Engineer: The target is a DUF6795 domain-containing protein from Thalassolituus, and the site is a patch of strands with neighbouring loops. The binder is a nanobody, numbered sequentially rather than by an antibody scheme.

Target: MFGFGNKSEERHVTSSPIEGRIFENGIPVSNARIVRKVRSNINQDWVLEEFKTDDNGYFNLPIKEEVYSLGLTQFVSATQIDIEINGQLVNFWYSNNSRGHLYSEFGGAALENLICELTNEEIIINGDGYGILTKCLWSNMPKTSDTTDN

Starting nanobody: QVQLQESGGGLVQAGGSLRLSCAASGRTVSRLSIGWFRQAPGKEREFVATVSWRSGSTVYADFVKGRFTLSRDNAKNMVYLQMNSLKPEDTAVYYCGADVLSDGSNNEVAYHYWGQGTQVTVSS

Structure prediction before any mutation:
Amino acid sequence: MFGFGNKSEERHVTSSPIEGRIFENGIPVSNARIVRKVRSNINQDWVLEEFKTDDNGYFNLPIKEEVYSLGLTQFVSATQIDIEINGQLVNFWYSNNSRGHLYSEFGGAALENLICELTNEEIIINGDGYGILTKCLWSNMPKTSDTTDN
Amino acid sequence: QVQLQESGGGLVQAGGSLRLSCAASGRTVSRLSIGWFRQAPGKEREFVATVSWRSGSTVYADFVKGRFTLSRDNAKNMVYLQMNSLKPEDTAVYYCGADVLSDGSNNEVAYHYWGQGTQVTVSS
Repeated sequence: MFGFGNKSEERHVTSSPIEGRIFENGIPVSNARIVRKVRSNINQDWVLEEFKTDDNGYFNLPIKEEVYSLGLTQFVSATQIDIEINGQLVNFWYSNNSRGHLYSEFGGAALENLICELTNEEIIINGDGYGILTKCLWSNMPKTSDTTDN
Repeated sequence: QVQLQESGGGLVQAGGSLRLSCAASGRTVSRLSIGWFRQAPGKEREFVATVSWRSGSTVYADFVKGRFTLSRDNAKNMVYLQMNSLKPEDTAVYYCGADVLSDGSNNEVAYHYWGQGTQVTVSS
């Protein structure tokens, strides 16, 4: 049947751009290897990319996108970001994205003033179509996050 | 860190029952949903059931609905999978996973933490 089953391929954001600074006990983690792993329910093999922090602990990870047909599958992707400390990878960010739009795994907006501290306890922030497990804080964090005390 | 440990697997005759347990430990576990998946030899891992820690809502795969019951004990950070009327096709390694989405997911990609698995073998 023409047209009905002919869906165009669409671009989906599997990992939105993320930049910030990362510290260990208040000291910038300088010139350290960062590993971003991304997969989706369409491409379930982890794709690894390496980055480095600068002298001030600054990192900048670019957008990652995947092209596929939306027809019969519901999108979900997972991003894990680790930093190498003394030869060992330490996770500081994990997020899910079920919408596939730019910044949807962050609740709709770019992360502003992102500061990650490796000695922090992990927190969970989740909302409609996304979930984050992180050692980071940012100035425009969603106010409805699941960070309630008790 | 979150750690998950499954237990309760074993050998059972068709028509029998088993209760699997998933013990969760670590900080944040009360903010995570727990799901059960299984993997038979030569097959891909497949969704069995999930429960939301926030709402308590449960979702079951169609092939196990009516035979399996998922329950949780928040005080002990335990999730239980009661499996009744077992069939040989239920033979698999059963895994529990923890999911950052508050209502859980039927897709394994959403699960960040995983246990080591427990073997269930159903003989005819």

Analyst: All structures and outcomes here are computer predictions, not measurements. Each mutant changes the best nanobody so far, the template, and is compared with it.

Engineer: In CDR3, V109 rests against target R39, S40, V76 and S77. What does V109→H do?

Analyst: Predicted affinity is much lower, so valine stays. No reliable pose emerges, but histidine may be too bulky or polar for this spot.

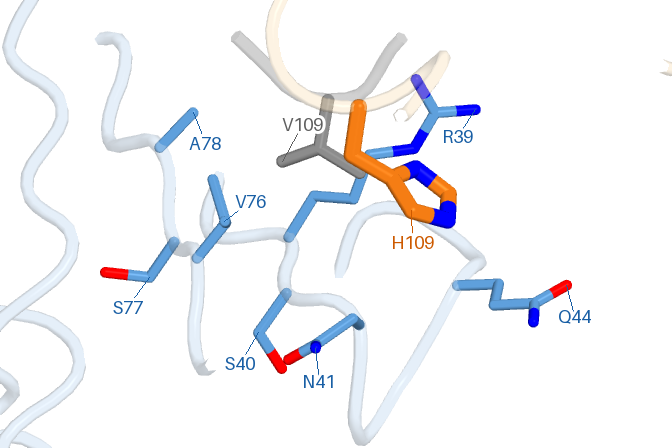
V109→H near target R39, S40, V76 and S77, with the old side chain gray, the new orange and target residues blue. Throughout, dashed lines are the polar contacts of just the one model drawn; a bond that most other predictions lack is treated as absent in the text.

Engineer: What about T28→L with R31→L in CDR1? T28 has no stable contact, while R31 makes a salt bridge and hydrogen bond with target D146.

Analyst: This is a better predicted binder and becomes the template. Both leucines meet target I124, and L28 also reaches target E122 and T147. Covering the hydrophobic isoleucine plausibly outweighs the lost salt bridge, though neither change is isolated.

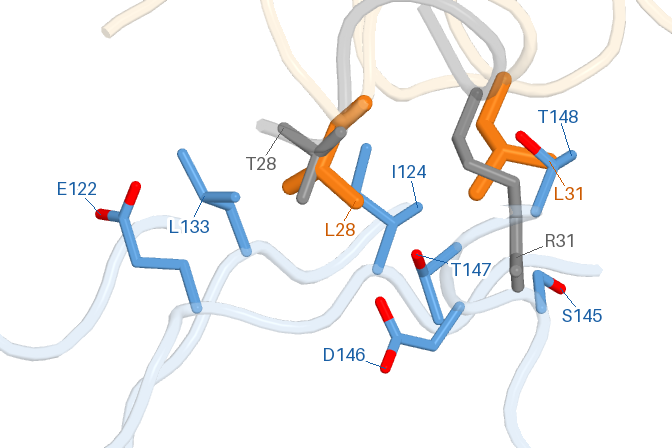
T28→L and R31→L near target E122, I124, D146 and T147.

Engineer: And L28→W, L31→N and A110→L? The leucines share target I124, and A110's backbone hydrogen-bonds to target N96.

Analyst: A much weaker binder is expected, so the template stands. W28 keeps only target I124, N31 disengages, and L110 touches target V76 and N96 without the bond. Binder V100 also loses its backbone bond to target N126. Reduced CDR1 packing may contribute.

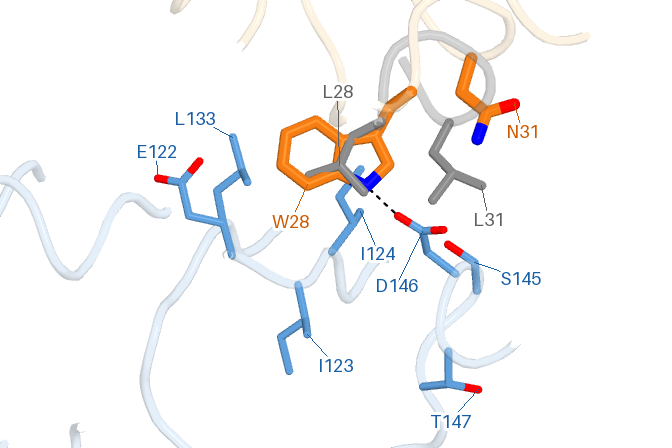
L28→W and L31→N near target E122, I124 and D146.

Engineer: How about R27→K, L32→P and L101→F? R27 bonds to target E121 and the E122 backbone, L32 touches target I124, and L101 lies against target N96 and Y130.

Analyst: The set is predicted to be very harmful and is dropped. F101 finds target Y94, N96 and G131, but K27 and P32 hold nothing, and binder L28 and L31 leave target I124. Proline may distort CDR1, although the other changes could share the blame.

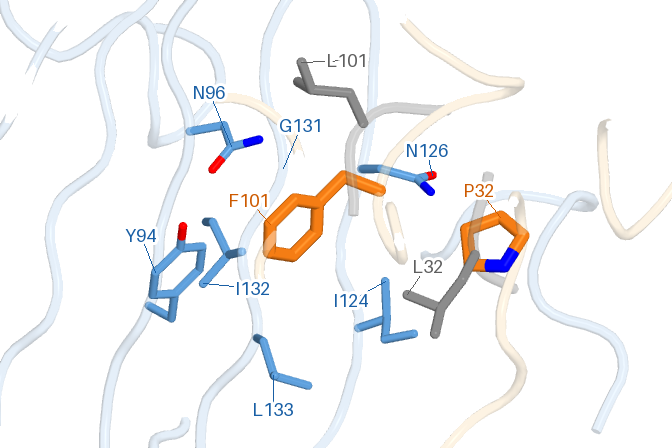
L101→F and L32→P near target Y94, N96, I124 and G131.

Engineer: V100 touches target Y94 and G131, and its backbone bonds to target N126. What happens with V100→H?

Analyst: Predicted affinity is lower, and valine remains. Histidine keeps the backbone bond but trades that packing for target I124, while binder L28 loses target E122. A compact aliphatic side chain probably fits better.

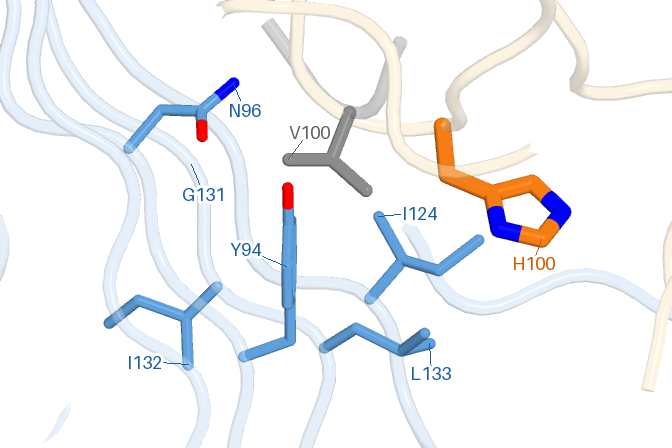
V100→H near target Y94, I124 and G131.

Engineer: Take R54→K with D99→E. R54, in CDR2, grazes target N126, and D99 hydrogen-bonds to target N96.

Analyst: That is a poorer predicted binder and is not kept. Neither new residue holds a contact, the pose shifts, and binder R27 loses its salt bridge to target E121. Both charges are preserved, so side-chain shape may be what matters.

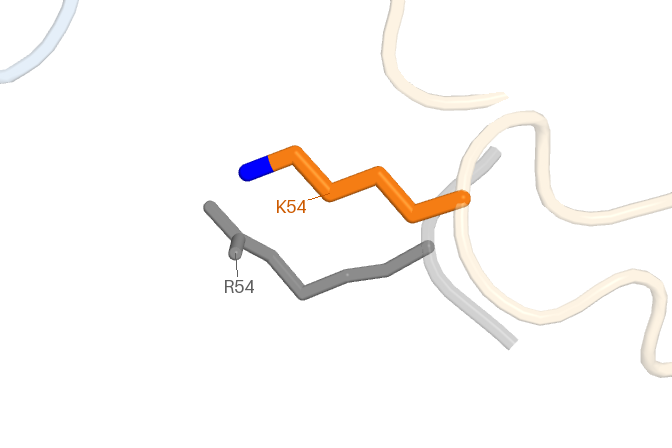
R54→K, with the old binder laid onto the new pose and no target residue close enough to draw.

Engineer: H112, in CDR3, leans on target Y94. What does H112→R bring?

Analyst: Predicted affinity is higher, making this the template. Arginine keeps target Y94, adds L133 and hydrogen-bonds to N91, while binder W53 gains target N126. Its long stem likely packs while its charged tip reaches a polar partner.

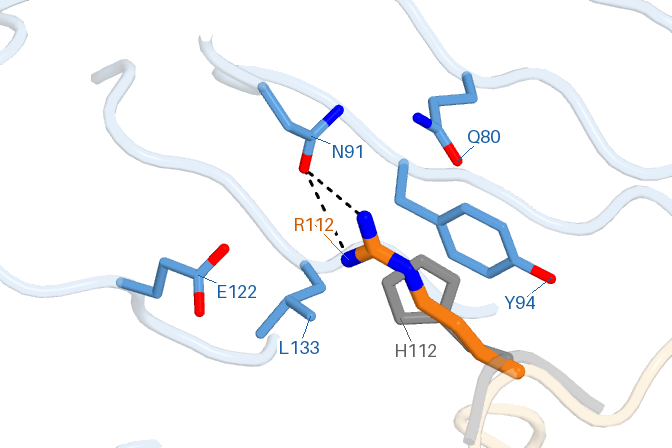
H112→R near target N91, Y94 and L133.

Engineer: Neither G26 nor S30 has a lasting target contact. What of G26→V with S30→M?

Analyst: The mutant is expected to be a far weaker binder and is discarded. The new residues make no stable contact either, yet binder R27 loses its bonds to target E121 and E122, and binder L32 leaves target I124. The effect looks indirect, perhaps because the loop's shape needs glycine's flexibility.

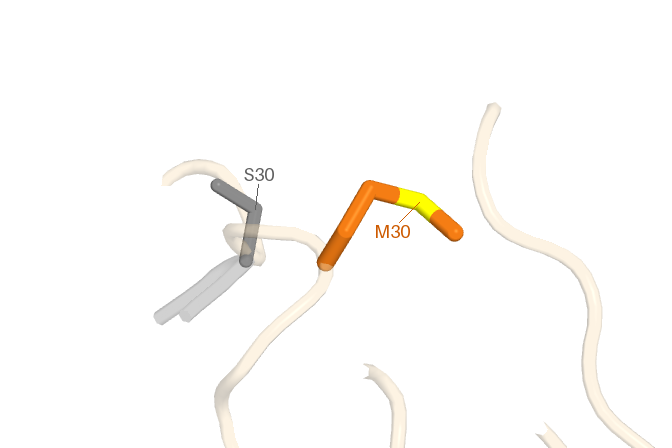
S30→M, with the old binder overlaid on the new pose and no target residue near enough to show.

Engineer: And N106→Q with Y111→H? N106 skims target Q74, and Y111 skims target R39 and Y94.

Analyst: The pair is predicted to be harmless but no gain, so the template holds. Q106 loses contact and H111 only brushes target Y94, suggesting peripheral positions. Elsewhere, binder R112 gains a salt bridge to target E122, while binder A110 loses its backbone bond.

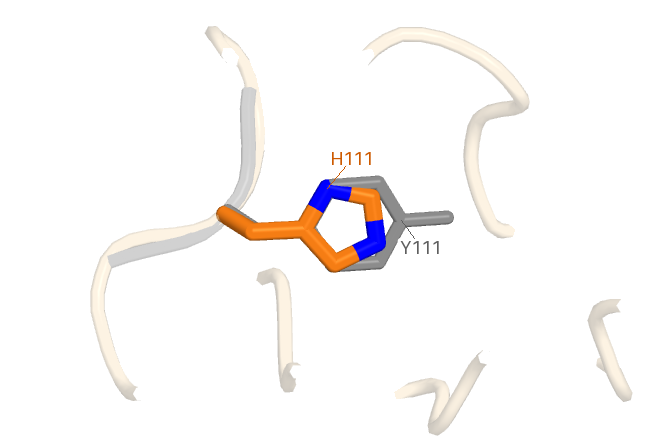
Y111→H, with no target residue close enough to draw.

Engineer: V109 now sits among target R39, S40, N41, Q44 and V76. How does V109→I fare?

Analyst: Predicted affinity is about the same, and valine stays. Isoleucine keeps those contacts and adds target S77, while binder W53 loses target N126. Given the histidine result, this spot appears to prefer branched aliphatic side chains.

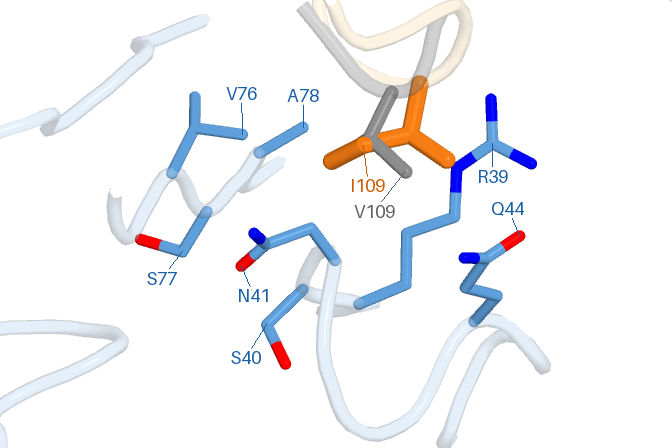
V109→I near target R39, S40, N41, Q44, V76 and S77.

Engineer: Consider L28→I, S105→F and R112→Y. L28 contacts target E122, I123 and I124, S105 grazes target V76, and R112 engages target N91, Y94 and L133.

Analyst: This is a much poorer predicted binder, so none is kept. F105 reaches target Q74, and Y112 still packs but lacks the bond to target N91. The pose shifts, I28 disengages, and neighbouring CDR1 residues lose contacts with target E121 and I124. Losses in both loops probably contribute.

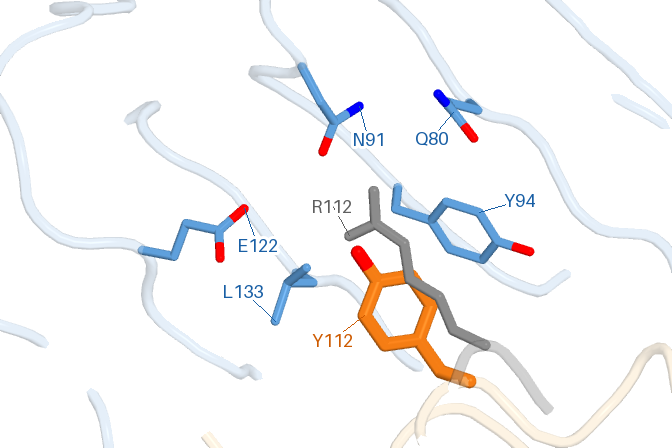
R112→Y near target N91, Y94 and L133.

Engineer: What about D99→P with N107→D? D99 now only brushes target N96, and N107 rests on target N41 and V76.

Analyst: Predicted affinity hardly moves, and the template is retained. P99 has no stable contact, while D107 keeps its packing and hydrogen-bonds to target N41. Binder V100 and A110 lose contacts with target N96, so gains and losses may cancel.

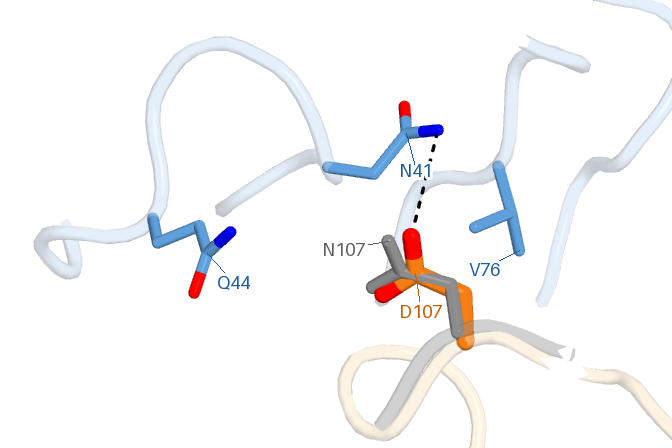
N107→D near target N41, Q44 and V76.

Engineer: And V100→L, A110→S and R112→Y? V100 contacts target Y94, N96, N126 and G131. A110 bonds to target N96, and R112 to target N91.

Analyst: Together they are predicted to be harmful and are set aside. L100 spreads onto target I124, I132 and L133, but S110 and Y112 lose those hydrogen bonds. Extra hydrophobic contact apparently fails to replace the polar ones.

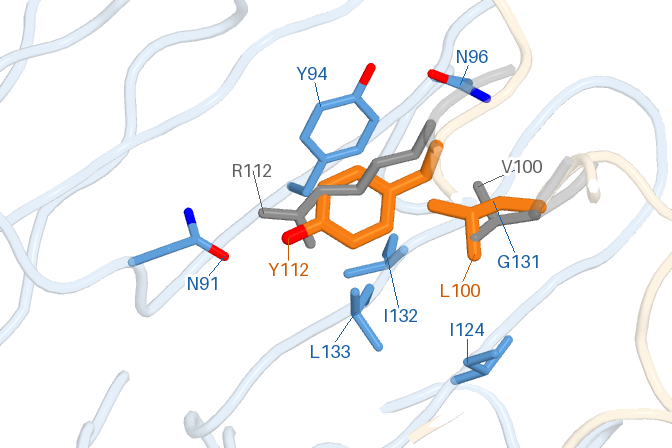
V100→L and R112→Y near target N91, Y94, I124 and L133.

Engineer: What follows from L31→R, S55→D and D99→S? L31 touches target I124, S145 and D146, S55 has no stable partner, and D99 skims target N96.

Analyst: A stronger binder is expected, and this becomes the template. The restored R31 keeps target I124, regains the D146 salt bridge and hydrogen-bonds to N126. D55 stays unengaged, S99 still skims target N96, and binder R112 pairs with target E122. Arginine's mix of packing and charge is a plausible reason, but the changes are not separated.

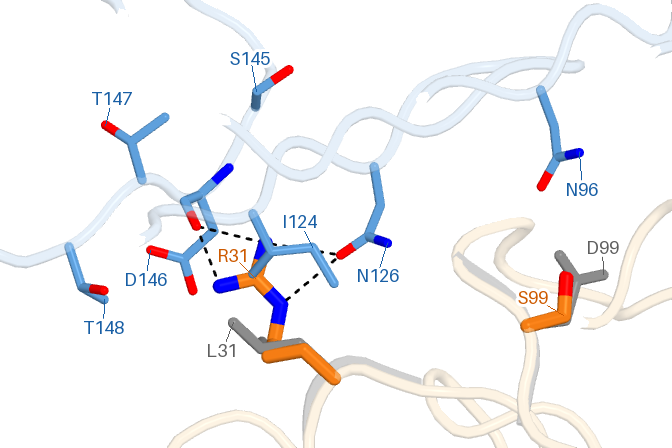
L31→R and D99→S near target N96, I124, N126 and D146.

Engineer: W53 lies against target N126, and Y113 against target L133. How about W53→K with Y113→I?

Analyst: It is a comparable predicted binder, so the template stays. Both contacts vanish, while binder S102 bonds to target N126 and binder R112 to target Q80. The rings seem dispensable, or their loss is compensated.

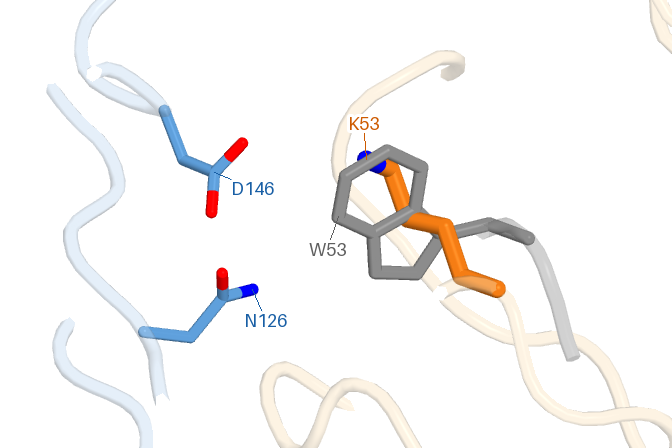
W53→K near target N126 and D146.

Engineer: And L28→N with R112→F? L28 covers target E122 and I124, while R112 bonds to target N91 and E122 and rests on Y94.

Analyst: Predicted affinity is lower, and neither is adopted. N28 retains only target I124. F112 meets target Y94 and L133 but cannot form the hydrogen bond or salt bridge, which may explain part of the drop.

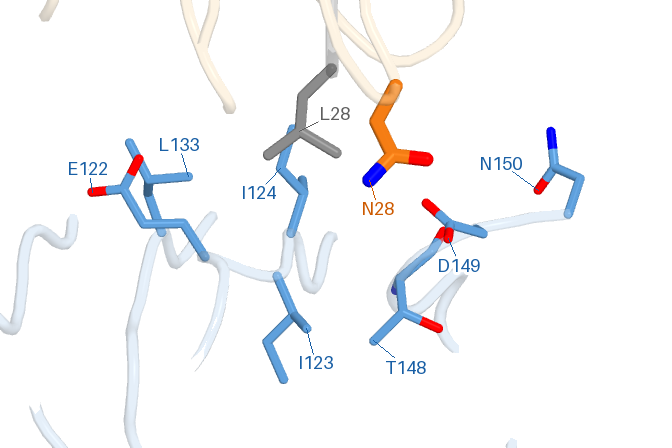
L28→N near target E122, I123 and I124.

Engineer: What about L28→I, S105→H and R112→K? L28 and R112 start with those same partners, and S105 lightly touches target V76.

Analyst: The combination is predicted to be neutral, leaving the template in place. I28 meets target I124 and L133, H105 touches target Q74 and V76 and bonds to the F75 backbone, and K112 lies on target Y94 and L133. Arginine's bonds are gone, so the retained positive charge or histidine's new contacts may compensate.

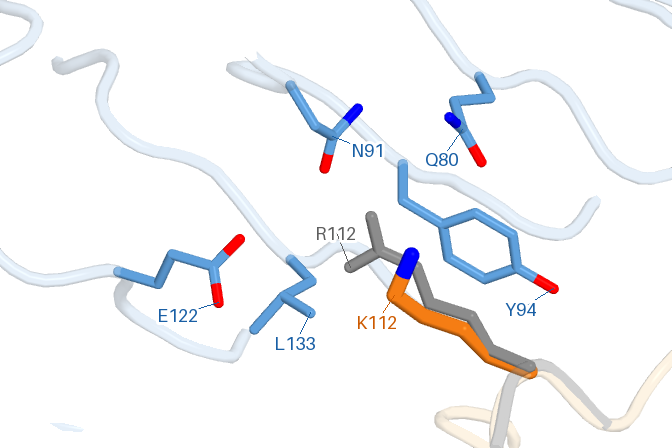
R112→K near target N91, Y94, E122 and L133.

Engineer: Which design comes out best?

Analyst: The one carrying T28→L, S55→D, D99→S and H112→R, with arginine back at position 31. Its predicted affinity is much higher than the starting nanobody's, and its interface is confidently modelled.

Final nanobody: QVQLQESGGGLVQAGGSLRLSCAASGRLVSRLSIGWFRQAPGKEREFVATVSWRDGSTVYADFVKGRFTLSRDNAKNMVYLQMNSLKPEDTAVYYCGASVLSDGSNNEVAYRYWGQGTQVTVSS

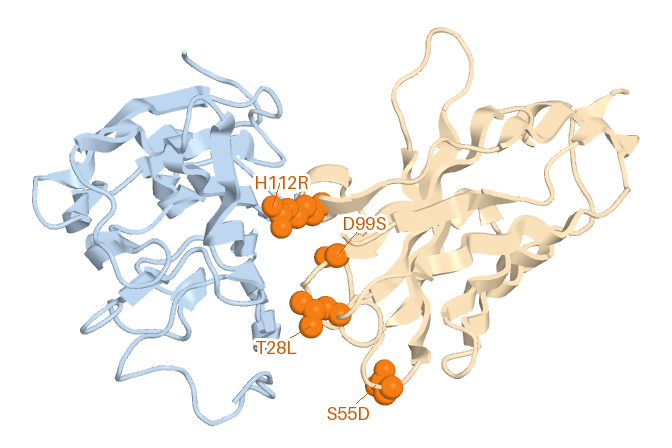
The whole final complex, with the target pale blue, the binder pale orange and side chains that differ from the start as orange spheres.

Engineer: So what does this target want from a binder?

Analyst: The predictions favor an interface carried by CDR1 and CDR3. In CDR1, they favor hydrophobic packing from L28 onto target I124, flanked by R27 and R31 pairing with the target's acidic E121 and D146.

In CDR3, they favor compact V100, whose backbone bonds to target N126, and valine or isoleucine at 109 beside target R39 and V76. Arginine at 112, reaching target N91, Y94 and E122, is the only gain traced to a single change. Binder L101 and N107 add packing, while positions 53, 106, 111 and 113 appear tolerant.

They argue against histidine at 100 or 109. Less certainly, since these changes come in groups, they also disfavor aromatic replacements for R112, and changes that may reshape CDR1, such as G26→V or L32→P.